# Minibinder design against an ArsR family transcriptional regulator from unclassified Halorubrum

Target sequence: MMGSDPDIETWIEHTSPFERVWSVIQPASEPRSANWVASEAVVAEETAQTHLDQLVEVGVLVADTDTDPITYTTDPIYQRFQTIRELLAEHDRDGLEQLKADLQAQISAWQAQYGVNSPAALREQATTEPDSEKTSSLRRTAADWELVEYRVTVVDQVLRNYDTYRSAVSP

Starting binder: SPPLVRLALRVLEKMARRGDRDRAYRLALRIIYSIPRFFFHREEAARALERAYERDDPASYRRAERKIRRLAR

Predicted starting complex, target first:
């Protein structure tokens, strides 16, 4: 992401250093160093370090200080709470029930399509697939399936606690 | 954030037409996550963008475009 790219310059012009650091680390699926974040967010490493450390201090990120360099990831407790906020912002109780049904239907469709009951079983099926494109597709589907299962879990949590959580976001 | 929405659409067009699709995809994703407001709409746009990158067909690019335009709301 380096060099004089007009699109990158426009992005920089319309964002703050914090917004860029946040936009880079939030969707990251693996731990990332301050140097990596600085490069991707087009900020000085010291600036990225400062923002990342502040996000750790307030509980948004966790730092792994046993790695060299130190790496950062989104705190999974914080991530769960943000998912709950999103669900309540976009759905009422009936909407959440429908979302749950839709997610469960997707899981059932994968089970029927591949003849397996779980993402782990689908990954095992991928290990015996000789076609590398099919192997990649199966692993991607297993990852999507895992995310859908997690989302069902969070939707269930919100439904079980709906009145309490609704009161908390709408005082 | 109309300027960021317009930028995301421009980068999506480059993704559809240029051989450097991976770079365009990563930048578009960063732009989408830089736009404050509704997380759900950002997630929808990000997923549509990922699908367009994977399928690389006209219908998937049009779907991504529609989702990104919602971010202007």
């Amino acid at each position: 992401m380096m060099g004089s790219d007009p699109d990158i310059e426009t992005w920089i012009e319309h964002t703050s250093p914090f917004e860029r650091v946040w936009s880079v680390i939030q969707p990251a699926s693996e731990p990332r160093s301050a140097n990596w974040v600085a490069s991707e967010a087009v900020v000085a490493e010291e600036t990225a370090q400062t923002h990342l450390d502040q996000l750790v201090e307030v509980g948004v990120l966790v730092a792994d200080t046993d790695t060299d360099p130190i790496t950062y990831t989104t705190d999974p407790i914080y991530q769960r709470f943000q998912t709950i906020r999103e669900l309540l912002a976009e759905h009422d109780r009936d909407g959440l029930e429908q979302l749950k049904a839709d997610l469960q239907a997707q899981i059932s469709a994968w089970q029927a399509q591949y003849g397996v009951n779980s993402p782990a079983a689908l990954r095992e099926q991928a290990t015996t697939e000789p076609d590398s494109e099919k192997t990649s597709s199966l692993r991607r589907t297993a990852a999507d399936w895992e995310l859908v299962e997690y989302r069902v879990t969070v939707v269930d949590q919100v439904l079980r606690n709906y009145d309490t959580y609704r009161s908390a976001v709408s005082p | 954030s109309p300027p960021l929405v317009r930028l995301a659409l421009r980068v999506l067009e480059k993704m559809a037409r240029r051989g450097d699709r991976d770079r365009a995809y990563r930048l578009a994703l960063r732009i989408i996550y830089s736009i404050p407001r509704f997380f759900f709409h950002r997630e929808e746009a990000a997923r549509a963008l990922e699908r367009a990158y994977e399928r690389d067909d006209p219908a998937s690019y049009r779907r991504a475009e529609r989702k990104i335009r919602r971010l202007a709301r």

Every structure here is computed, and every change in binding is a prediction rather than a measurement.

## Helices 1 and 2 and their surroundings

V11Y enlarges a valine in binder helix 1 that rests against target D7. One would expect this variant to bind much more weakly than the starting design, which serves as the first template. The tyrosine still touches D7, and contacts even appear elsewhere, so the contacts do not explain the drop.

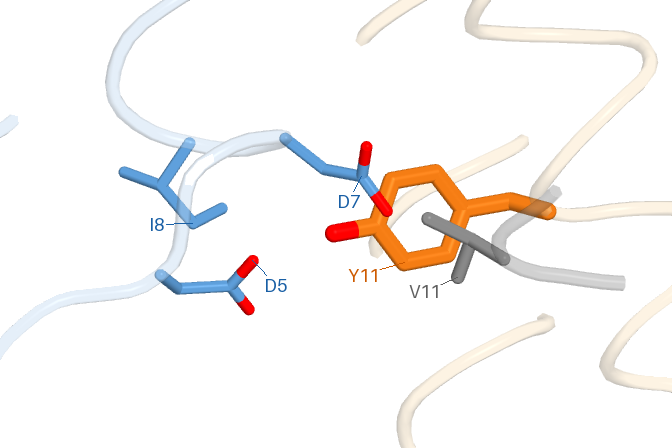
V11Y near target D5, D7 and I8, with the old side chain gray, the new one orange and target residues blue. Only one of the repeated predictions is pictured each time, with dashes for its possible hydrogen bonds; the discussion ignores those that don't recur across predictions.

S34I replaces a helix 2 serine that hydrogen-bonds to target W11. Predicted affinity falls sharply, and the binder has no reliable placement. Isoleucine's side chain cannot make that bond and probably crowds the site.

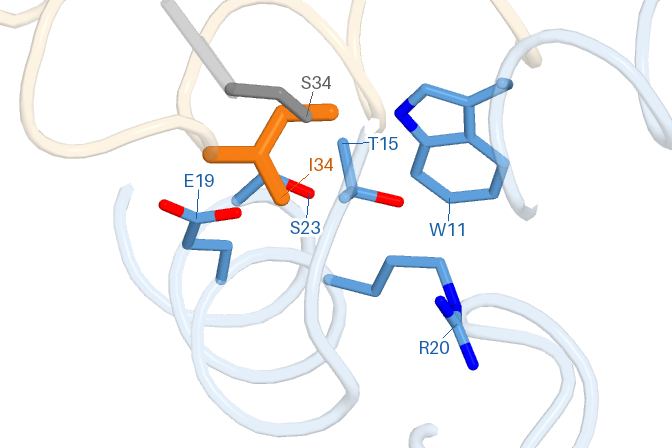
S34I on the template's pose, near target W11, R20 and S23.

R10H/R23F/F40N changes R23, which grazes target M2, and two binder residues with no lasting target contact. The computed verdict is a large loss. No convincing complex forms, which these sparse contacts do little to explain.

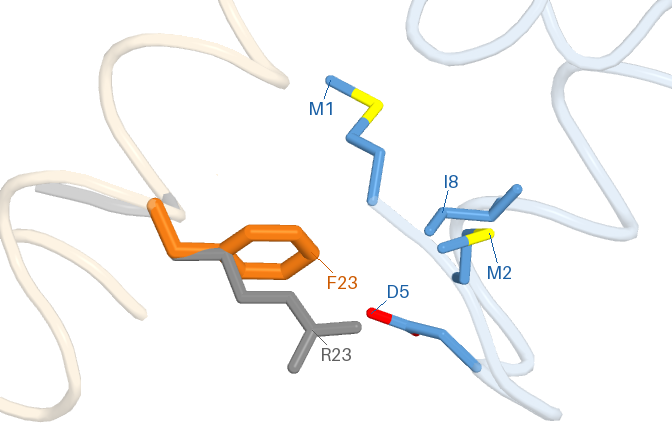
R23F on the template's pose, near target M1, M2, D5 and I8.

Y33E/F38N/F39K replaces three binder aromatics: Y33 lies against target S23 and P27, loop residue F38 has no steady partner, and F39 brushes target Q82. Binding should be far weaker, by prediction, and the docking becomes uncertain. Trading so much ring surface for polar groups is a plausible cause.

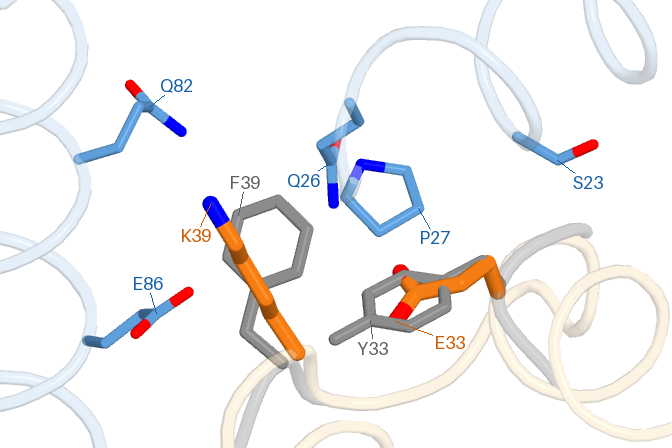
Y33E and F39K on the template's pose, near target S23, P27 and Q82.

L4A/L27F/E54D alters L4, which touches target W11, H14 and T15, and L27, which touches target I8; E54 has no regular contact. Modelled affinity drops steeply, with no settled pose. Alanine may leave a gap, or phenylalanine may be too bulky.

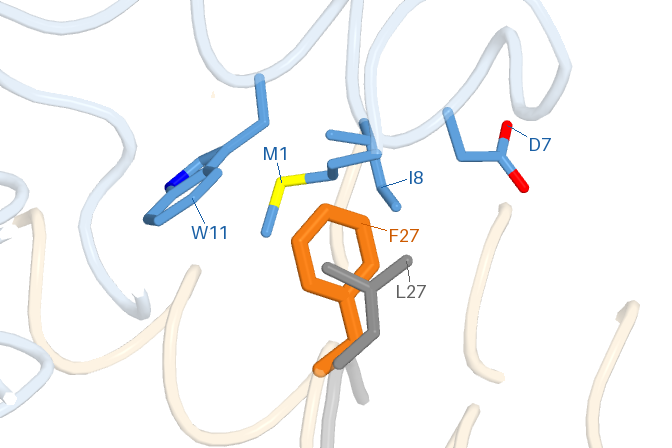
L27F near target D7, I8 and W11.

R30Y/I31T changes two helix 2 residues that lean on target W11. R30 also touches target V24 and forms a salt bridge with target E40. The prediction is a heavy loss, without a dependable binding mode. Either substitution could disturb the packing around W11.

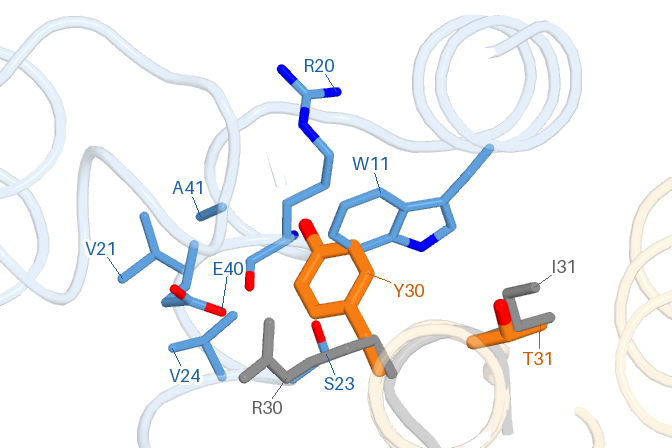
R30Y and I31T on the template's pose, near target W11, V24 and E40.

P2R/R30Y/F40W makes the same change at position 30, along with two at binder positions that lack steady contacts. One would expect tighter binding, and this variant becomes the template. Y30 keeps the packing on target W11, V24 and E40 and hydrogen-bonds to E40, whose salt bridge now comes from binder R26. W40 reaches target R85 and A89, while R2 finds no partner. The credit cannot be divided, but tyrosine's fit here suggests that I31T was the trouble in the previous variant.

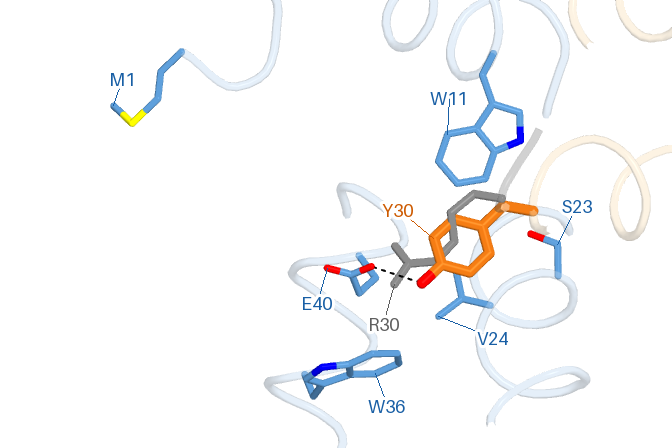
R30Y near target W11, V24, W36 and E40.

## Helix 3 and the neighboring contacts

E43Q neutralizes a helix 3 glutamate that hydrogen-bonds to target T83 and, through a backbone bond, to target E86, whose negative charge lies close by. Predicted affinity goes up, and Q43 joins the template. Glutamine keeps both bonds and packs against E86. Relief of charge repulsion probably outweighs the contact that binder H41 loses with target E90.

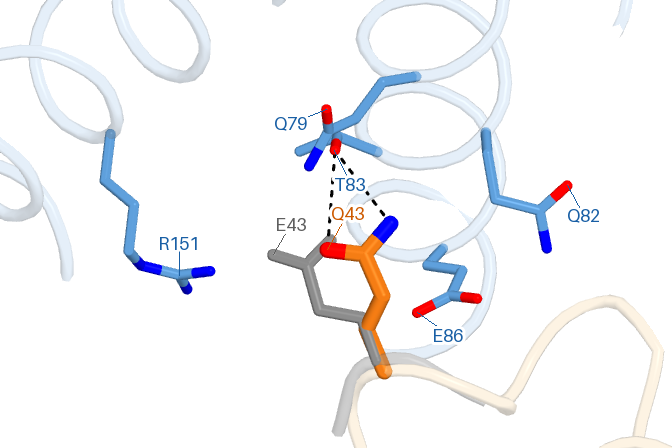
E43Q near target Q82, T83 and E86.

F39H/H41K/Q43H changes that glutamine and two helix 3 neighbors. F39 now rests on target W22 and has a backbone hydrogen bond with target Q82, while H41 touches target A89. The computed verdict is a large loss. The binder shifts, H39 only skims target Q26, and K41 and H43 hold no contacts. The R26 salt bridge to target E40 also goes, suggesting that helix 3 helps position the rest of the binder.

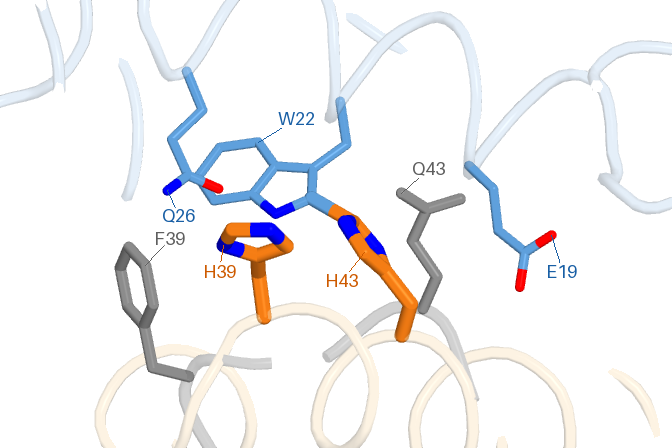
F39H and Q43H, with the template laid onto the new pose, near target E19, W22 and Q26.

R10V replaces a helix 1 arginine that, in this template, forms a salt bridge with target D7. The variant is expected to bind far more weakly and has no clear pose. Valine removes the charge pair and is a poorer helix former; either could matter.

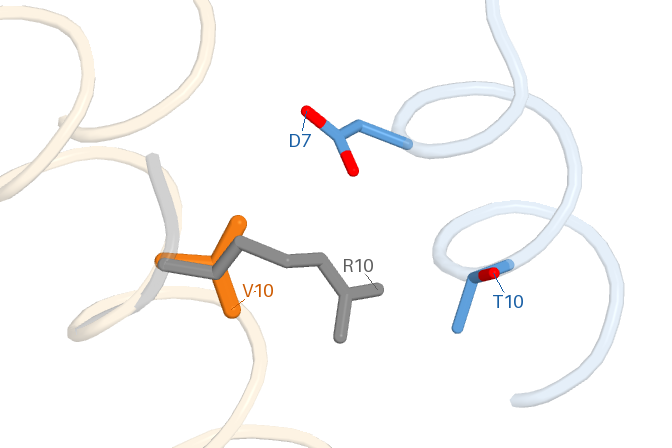
R10V on the template's pose, near target D7 and T10.

L27K/S34Y/Q43P alters L27, now against target D7, I8 and W11; S34, bonded to target W11 and S23; and Q43, bonded to target T83 and E86. Computed affinity plunges, and the placement is unreliable. There are several suspects: a charge in a largely hydrophobic contact, a large ring in a serine's space, and a proline within a helix.

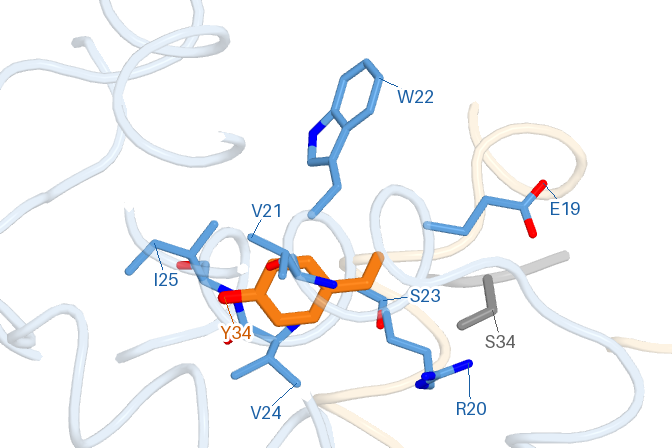
S34Y on the template's pose, near target R20, S23 and V24.

F39T removes the binder ring lying on target W22. The modelled result is a severe loss, with no trustworthy complex. Threonine could still make the backbone bond to target Q82, so the large aromatic side chain is probably what counts.

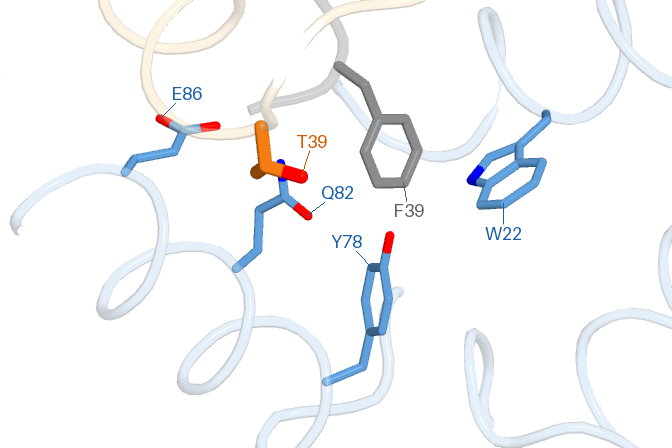
F39T on the template's pose, near target W22, Y78 and Q82.

Y33M/H41A replaces Y33, which covers target S23, Q26 and P27, and H41, which touches target A89. One would expect much weaker binding, and no firm pose emerges. Flexible methionine may be a poor stand-in for a flat ring, though the lost histidine could contribute.

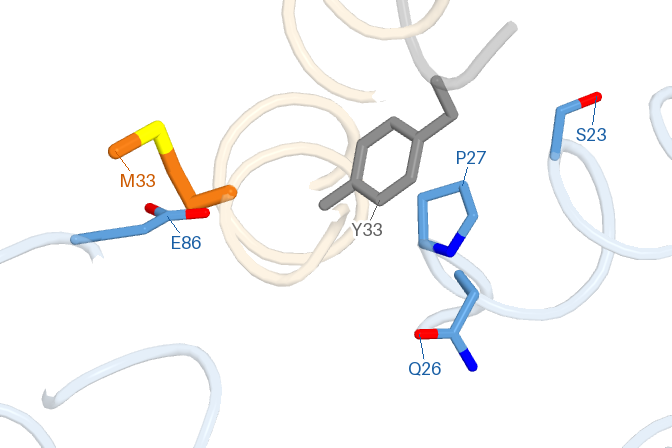
Y33M on the template's pose, near target S23, Q26 and P27.

Y33L/F39R changes the same tyrosine and the phenylalanine on target W22. Predicted affinity goes down sharply, leaving the orientation unresolved. Both rings are gone, and the F39T result suggests that losing the one at 39 could be enough.

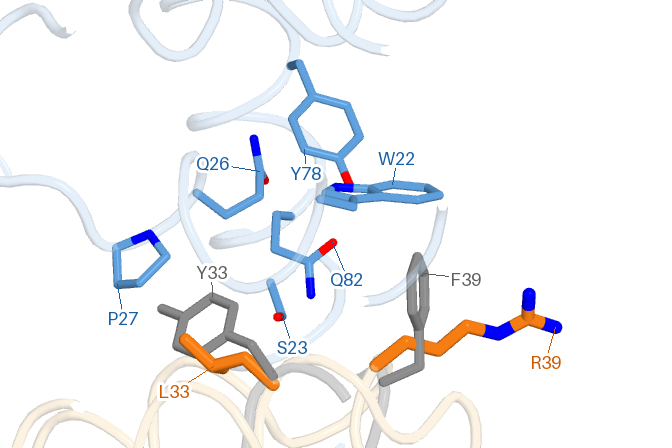
Y33L and F39R on the template's pose, near target W22, S23, Q26 and P27.

K14R/F39Q/Q43G changes K14, which forms a salt bridge with target D7, along with F39 on target W22 and Q43 beside target T83 and E86. The computed verdict is a major loss, without a credible pose. Arginine preserves the charge, so the missing ring and the helix-loosening glycine are likelier causes.

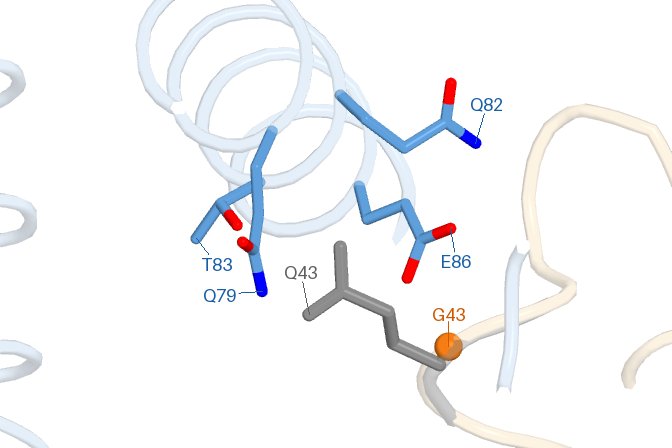
Q43G on the template's pose, near target Q82, T83 and E86.

F39Y/E44D adds a hydroxyl to the ring on target W22 and shortens a binder glutamate that presses against the like-charged target E90. The variant is expected to bind more tightly and becomes the template. The binder shifts: Y39 meets target Q26 and Q79 and has a backbone hydrogen bond with target E86, while D44 forms a salt bridge with target R151. Binder F38 gains target E86 and L87, and W40 leaves target Q82 and R85 for T83. Exchanging repulsion for attraction while keeping a ring may explain the gain, though neither substitution is tested alone.

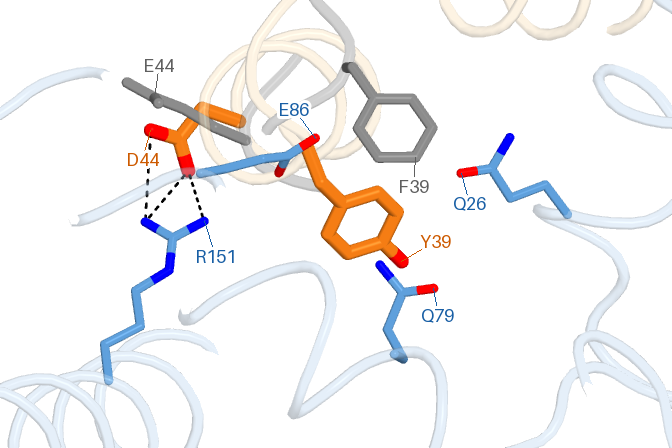
F39Y and E44D, with the previous template laid onto the new pose, near target Q26, Q79, E86 and R151.

## Position 30 and the patch around target W11

K14D/Y30W changes the lysine paired with target D7 and the tyrosine that packs against target M2, W11, V24 and E40 and hydrogen-bonds to E40. Modelled affinity falls a long way, with no well-defined complex. Aspartate probably repels D7, and tryptophan may not fit the tyrosine's space.

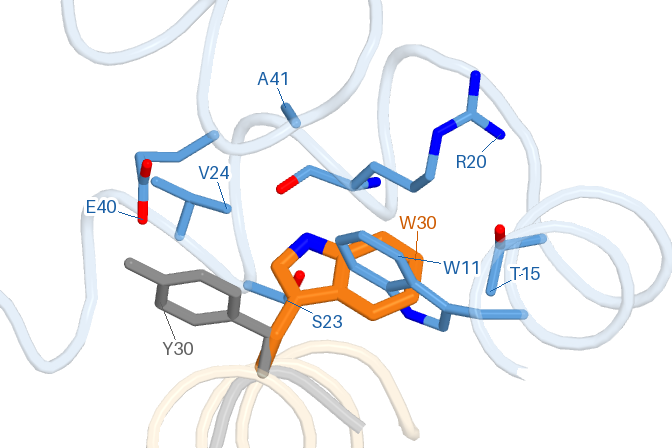
Y30W on the template's pose, near target W11, V24 and E40.

Y30D changes only that tyrosine. The predicted verdict is a large loss, and the binder's position is uncertain. Aspartate likely offers too little surface for target W11 and V24 and puts a negative charge near target E40. Arginine and tyrosine can both pack there and bond to E40.

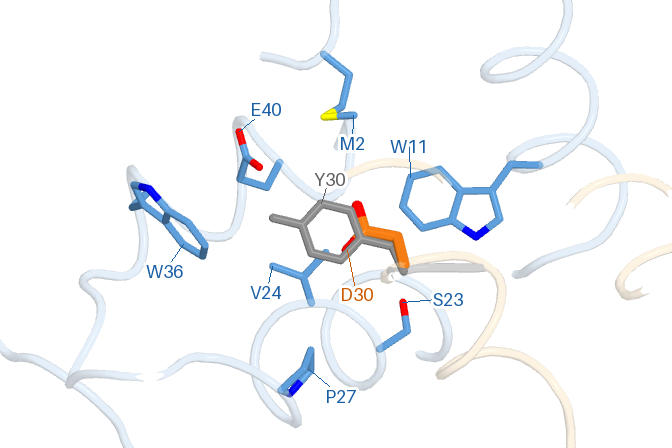
Y30D on the template's pose, near target M2, W11, V24 and E40.

## The whole interface

The best design carries P2R/R30Y/F39Y/F40W/E43Q/E44D. It has a confidently modelled interface and is predicted to bind far better than the starting binder.

Its sequence: SRPLVRLALRVLEKMARRGDRDRAYRLALYIIYSIPRFYWHRQDAARALERAYERDDPASYRRAERKIRRLAR

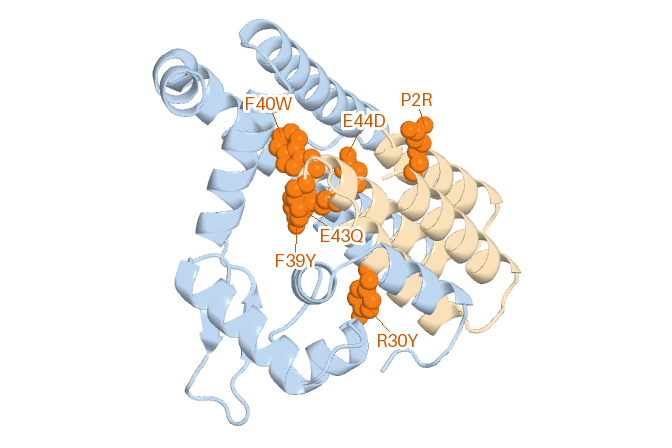
The final complex, with the target pale blue, the binder pale orange and side chains that differ from the start as orange spheres.

Around target W11, the predictions favor hydrophobic packing from binder L7, L27, Y30 and I31, with L4 on nearby target H14 and T15. Position 30 suits a large side chain that can also bond to target E40, and position 34 a small hydrogen-bonding serine. Binder V11 is preferred to tyrosine, and Y33 covers target S23, Q26 and P27, although it is never changed alone. The target's acids are met by positive charges: binder R10 and K14 at D7, and R26 at E40.

In helix 3, the predictions favor phenylalanine or tyrosine at 39 and neutral glutamine at 43. In the final model, binder F38 and W40 pack against target T83 and L87, and binder D44, R47 and E54 pair with target R151, D144 and R140, respectively.

The predictions argue against bulk at binder positions 11 and 34, loss of the ring at 39 or the arginine at 10, and acidic side chains facing target E40 or E86. Evidence from combined substitutions also cautions, less firmly, against acids near target D7 or E90, threonine at 31, and proline or glycine at 43.